The target was a fibronectin type-III domain-containing protein from Caldanaerobacter subterraneus subsp. tengcongensis.

Target sequence: MTVPDEPVGFWVESIPGNDHTLLLTWSETKGAKYYEIYLVSDSTYKFIASTDKLEYYVTNLSPNTKYTFALIAVNELGPSNFVTASSTTDRGGHHHHHH

Starting minibinder sequence: MRRRYNRRERRLQREIRRLAAELMRAIFEYMRTHSPAVFEEILRLFDELEEVVAQVDPEEEDRENFERAKQFVPWMAPAHEARQRRRRRRRRRQ

Structure prediction before any mutation:
Amino acid sequence: MTVPDEPVGFWVESIPGNDHTLLLTWSETKGAKYYEIYLVSDSTYKFIASTDKLEYYVTNLSPNTKYTFALIAVNELGPSNFVTASSTTDRGGHHHHHH
Amino acid sequence: MRRRYNRRERRLQREIRRLAAELMRAIFEYMRTHSPAVFEEILRLFDELEEVVAQVDPEEEDRENFERAKQFVPWMAPAHEARQRRRRRRRRRQ
Repeated sequence: MTVPDEPVGFWVESIPGNDHTLLLTWSETKGAKYYEIYLVSDSTYKFIASTDKLEYYVTNLSPNTKYTFALIAVNELGPSNFVTASSTTDRGGHHHHHH
Repeated sequence: MRRRYNRRERRLQREIRRLAAELMRAIFEYMRTHSPAVFEEILRLFDELEEVVAQVDPEEEDRENFERAKQFVPWMAPAHEARQRRRRRRRRRQ
């Protein structure tokens, strides 16, 4: 009986046409009961959410801004090691078809 | 809905923010390293943060990080559990 495996497949995507939101996705993790998401800034960690799903939309972000997130898997014995991923929100007020 | 603070309270709120950030950084460092020295730092930071939070209510974000730390520290702490058992033994001697 051990803590969950470190998550894999952790990916952060911008959403065309939505400059305030990023989509986080990851693979199902052996041993996990749920996941926690943190915003990483200058070596600090801010709790965003817990979820038992494999995706999460982080909203209320600034446009054209890079964000880094940490993801952990959690079970009754505690947390896994964490992983990080980053992406940049879409540009505000710009049509994304013709960059 | 931020309260107005006097100078002492502003200083305490800045200390809470600093300690909460340091505590979360140390917790994440422990997740990668499992260093006993890092865990000792977690315990010291947690104790310091508790003392300041007793004097002024933290801002919501800092309170959330403190609550997360309270959940994680027992899970990380074979040495923490042994230390608590020793404290109970010493107190029973009285």

Every structure and binding effect described here was predicted by computer, not measured at the bench.

The first candidate put asparagine in place of the binder's Ala21, tryptophan in place of Arg68 and glutamine in place of Trp75. On the target, Ala21 had touched Thr44, Arg68 had paired with Glu36 and rested on Phe47, and Trp75 had covered Val74 and the Leu77–Pro79 loop. The predicted loss was large. No reliable complex emerged, perhaps because a salt bridge and a broad nonpolar contact went together.

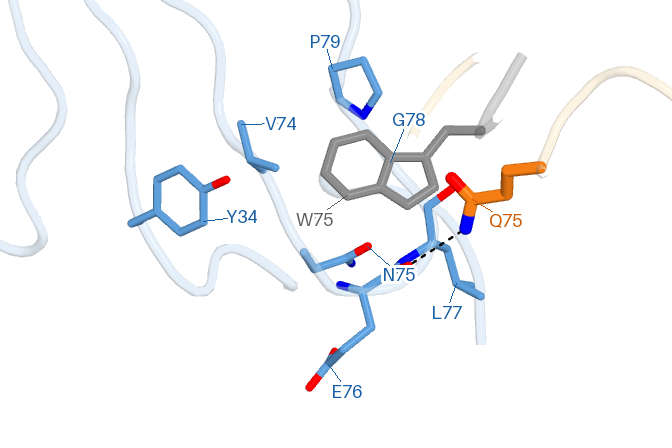
Glutamine in place of Trp75 near target Val74 and Leu77–Pro79, with the old side chain gray, the new orange and target residues blue. In every panel, a dashed line is a polar contact in that particular model; the text counts only contacts that most of the models share.

Next came leucine in place of Phe28, tryptophan in place of Glu64 and methionine in place of Arg68. Phe28 had nestled among the target's Tyr38, Tyr45 and Phe82, and the other two had touched its Phe47. This was predicted to weaken binding greatly. The binder's position became uncertain, plausibly for want of the ring or the positive charge.

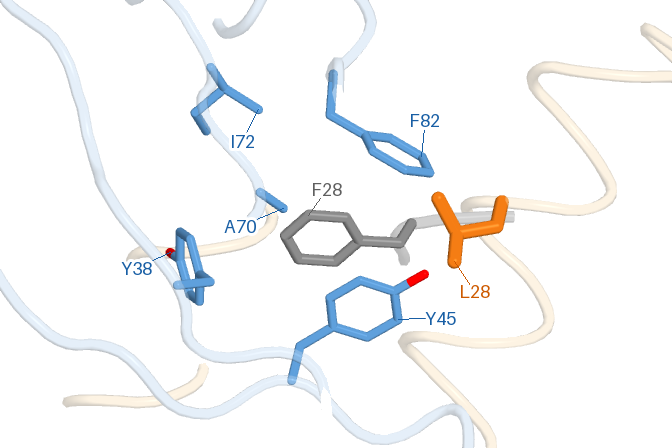
Leucine in place of Phe28, overlaid on the parent's pose, near target Tyr38, Tyr45 and Phe82.

Another candidate had aspartate in place of Ala21, beside target Thr44, and tyrosine in place of Phe72, which lay against target Tyr38, Ile72 and Pro79. The pair was predicted to improve binding, and this design became the parent. Asp21 formed a salt bridge with target Lys46. Tyr72 still touched Pro79 and hydrogen-bonded to target Glu36, while binder Phe28 reached target Ile72. Either new polar pairing could have helped.

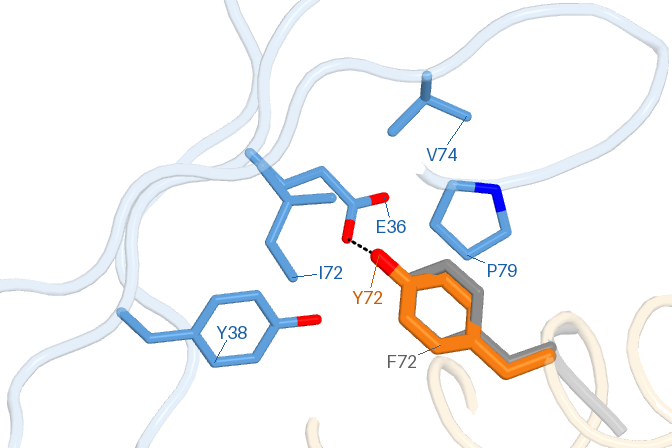
Tyrosine in place of Phe72, near target Glu36, Tyr38 and Pro79.

That design received glutamine in place of Arg25, serine in place of Glu64 and tryptophan in place of Tyr72. These had, respectively, hydrogen-bonded to the target's Ser43 backbone, grazed its Phe47 and bonded to its Glu36. The set was predicted to be strongly deleterious. Those hydrogen bonds survived, but binder Trp75 lost its hold on target Glu76, Leu77 and Pro79. The larger ring at 72 may have displaced it.

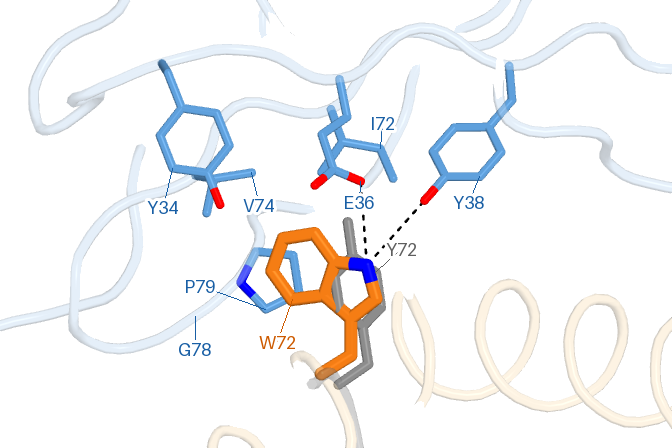
Tryptophan in place of Tyr72, near target Glu36, Val74 and Pro79.

The parent then took leucine in place of Glu61, alanine in place of Arg68 and glutamate in place of Tyr72. Glu61 had paired with target Lys46, and the others with target Glu36. Binding was predicted to diminish sharply. No dependable pose remained, probably because Glu36 had lost its partners and faced another acid.

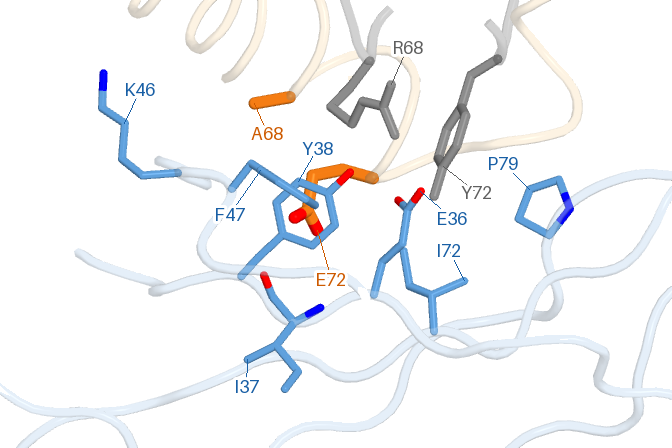
Glutamate in place of Tyr72 and alanine in place of Arg68, overlaid on the parent's pose, near target Glu36 and Phe47.

Valine in place of Phe28 changed only the residue lying among target Tyr38, Tyr45, Ile72 and Phe82. It brought a large predicted loss. The complex could not be modelled with confidence, suggesting that a short, branched side chain could not fill this largely aromatic pocket.

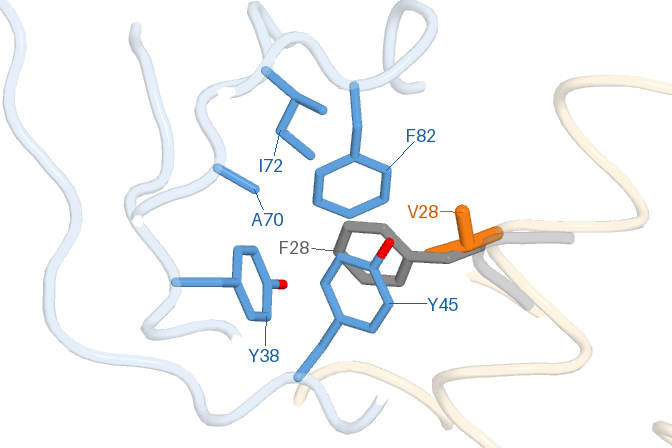
Valine in place of Phe28, near target Tyr38, Tyr45, Ile72 and Phe82.

Tyrosine in place of Met31 came with alanine in place of Arg32 and lysine in place of Glu61. On the target, Met31 had touched Ile72, Pro79 and Phe82, Arg32 had leaned on Phe82, and Glu61 had paired with Lys46. Together they were predicted to impair binding severely. The pose was uncertain; altered packing and repulsion between lysines were both possible causes.

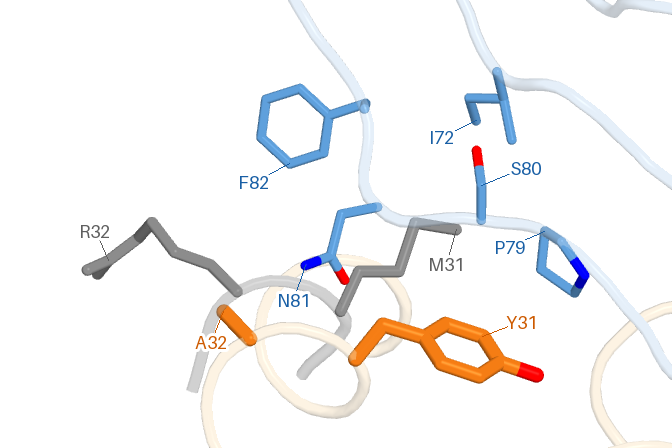
Tyrosine in place of Met31 and alanine in place of Arg32, near target Pro79 and Phe82.

The next candidate carried glutamine in place of both Met24 and Met31, and histidine in place of Arg32. Met24 had rested on target Tyr38, and the others shared target Phe82. Again the predicted loss was large. No convincing pose appeared, perhaps because polar amides suited this nonpolar surface less well than methionines did.

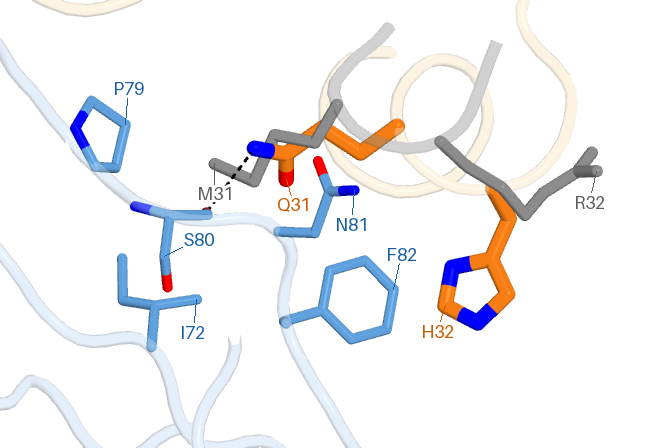
Glutamine in place of Met31 and histidine in place of Arg32, near target Ile72, Pro79 and Phe82.

Serine in place of Arg17 removed a positive charge close to the target's similarly charged Lys46. This was predicted to weaken binding. Ser17 made no lasting contact, and binder Trp75 lost its hydrogen bond to the target's Glu76 backbone. Easing repulsion might have been expected to help, and the local contacts did not explain the result.

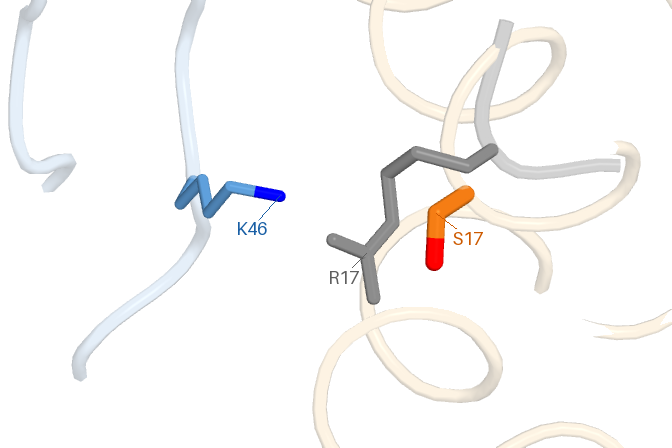
Serine in place of Arg17, with target Lys46.

Then came tyrosine in place of Asp21, lysine in place of Arg68 and isoleucine in place of Gln71. The first two had formed salt bridges with target Lys46 and Glu36, respectively, while Gln71 had brushed target Tyr34 and Glu36. The combination was predicted to be highly deleterious. Although position 68 stayed positive, no trustworthy pose emerged, and no one replacement could be blamed.

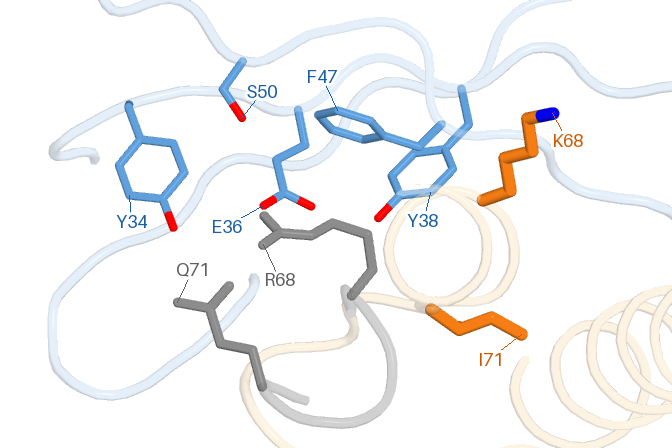
Lysine in place of Arg68 and isoleucine in place of Gln71, overlaid on the parent's pose, near target Tyr34, Glu36 and Phe47.

Proline in place of Glu64, which skimmed target Phe47, was combined with glutamate in place of Arg68 and leucine in place of Tyr72, both partners of target Glu36. A steep predicted loss followed. The binder found no clear position. Proline may have disrupted the third helix, and Glu68 probably repelled Glu36.

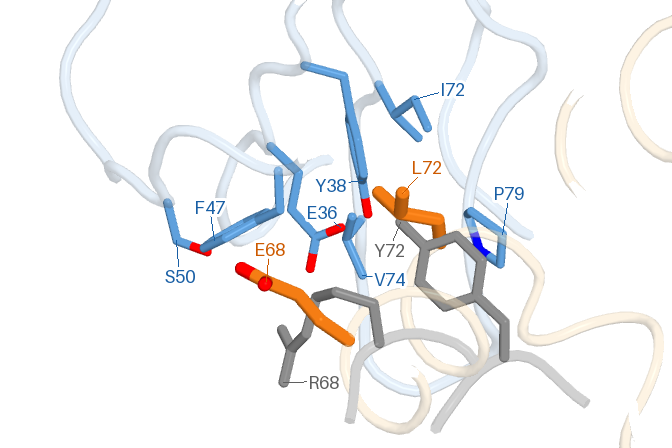
Leucine in place of Tyr72 and glutamate in place of Arg68, overlaid on the parent's pose, near target Glu36, Phe47 and Pro79.

Isoleucine in place of Tyr72 altered just the residue that bonded to target Glu36 and lay on Pro79. It was predicted to impair binding greatly. The isoleucine only grazed target Tyr38, and binder Phe28 lost contact with target Ile72. Nonpolar character alone seemed insufficient without the ring's shape and reach.

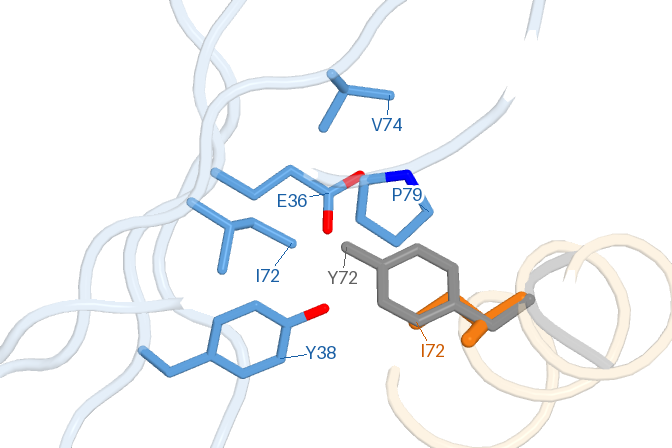
Isoleucine in place of Tyr72, near target Glu36, Tyr38 and Pro79.

Phenylalanine in place of Asn65 replaced a side chain that hydrogen-bonded to the backbone of target Tyr45 and Phe47. Binding was predicted to weaken drastically. The ring hardly met Tyr45, and binder Glu61 lost its salt bridge to target Lys46. This exposed strand backbone apparently needed a compact polar partner.

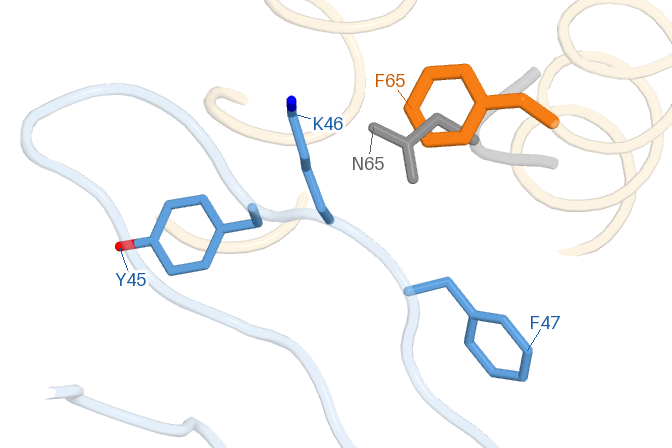
Phenylalanine in place of Asn65, near target Tyr45, Lys46 and Phe47.

Alanine in place of Arg25 removed the side chain that hydrogen-bonded to the target's Ser43 backbone. It was predicted to boost binding, and the candidate became the parent. Ala25 only brushed target Ser43 and Tyr45, so new contacts did not explain the gain. Alanine may have steadied the helix or spared the cost of immobilizing a flexible arginine.

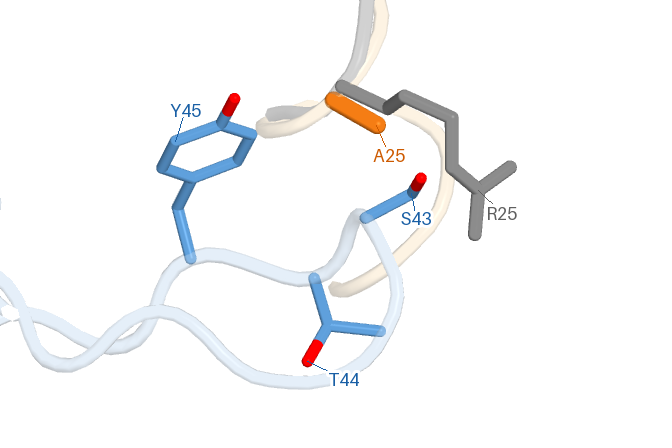
Alanine in place of Arg25, near target Ser43 and Tyr45.

This parent received tryptophan in place of Phe28, in the target's aromatic pocket, and valine in place of Gln71, then hydrogen-bonded to target Tyr34. The predicted loss was severe. No reliable pose was found. Tryptophan may have overfilled the pocket, though the missing hydrogen bond could also have mattered.

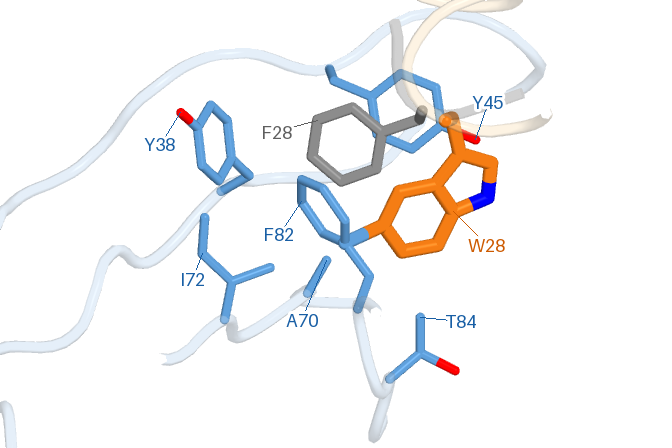
Tryptophan in place of Phe28, near target Tyr38, Tyr45 and Phe82.

Another candidate put valine in place of Gln13, alanine in place of Glu29 and leucine in place of Met76, none of which had steadily touched the target. The set was predicted to be beneficial and was kept. Only Leu76 reached the target, grazing Pro79. Binder Phe28 gained packing on target Ala70, as did Arg68 on Glu36, while Asp21, Met31 and Glu61 lost packing on target Thr44, Ile72 and Lys46, respectively. The helices may have settled slightly differently, but no single replacement could be credited.

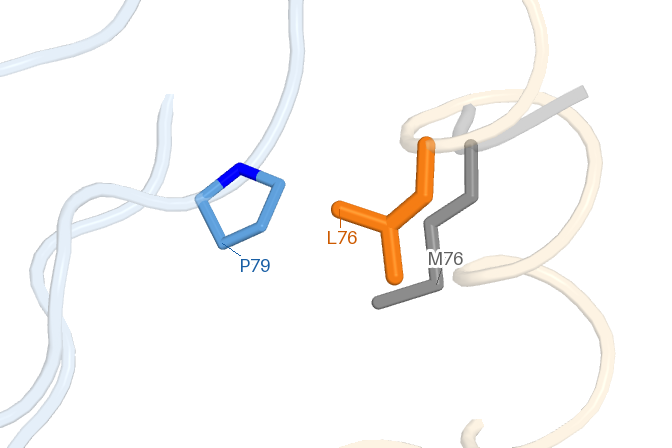
Leucine in place of Met76, with target Pro79.

That candidate was the best overall, with a confidently modelled interface and a large predicted gain over the start. It carried Val13, Asp21, Ala25, Ala29, Tyr72 and Leu76.

Final sequence: MRRRYNRRERRLVREIRRLADELMAAIFAYMRTHSPAVFEEILRLFDELEEVVAQVDPEEEDRENFERAKQYVPWLAPAHEARQRRRRRRRRRQ

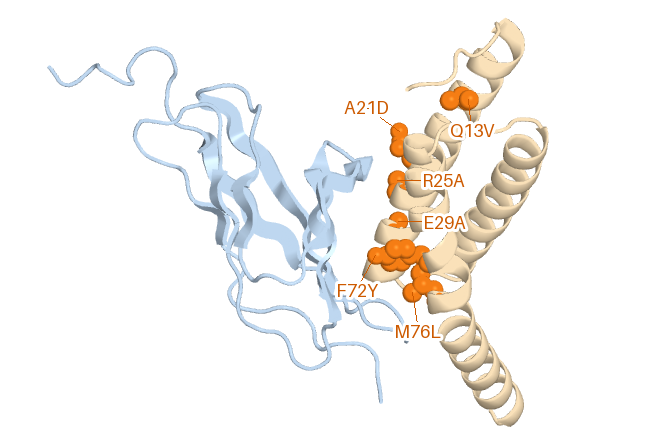
The final complex, with the target pale blue, the binder pale orange and side chains differing from the start as orange spheres.

For this target, the predictions favored a nonpolar center with well-matched polar edges. Binder Phe28 filled the pocket formed by target Tyr38, Tyr45, Ala70, Ile72 and Phe82, flanked by the long side chains of binder Met24, Met31 and Arg32. Binder Trp75 covered target Val74 through Pro79, while Arg68 and Tyr72 offered a positive charge and a hydroxyl-bearing ring to target Glu36. The predictions also favored a small residue at binder position 25, asparagine at 65 and, less certainly, acids near target Lys46.

They argued most directly against valine at binder position 28, isoleucine at 72, phenylalanine at 65 and serine at 17. Replacing Arg68, Trp75 or the methionines at 24 and 31 also looked risky, although those changes were only ever tried alongside others.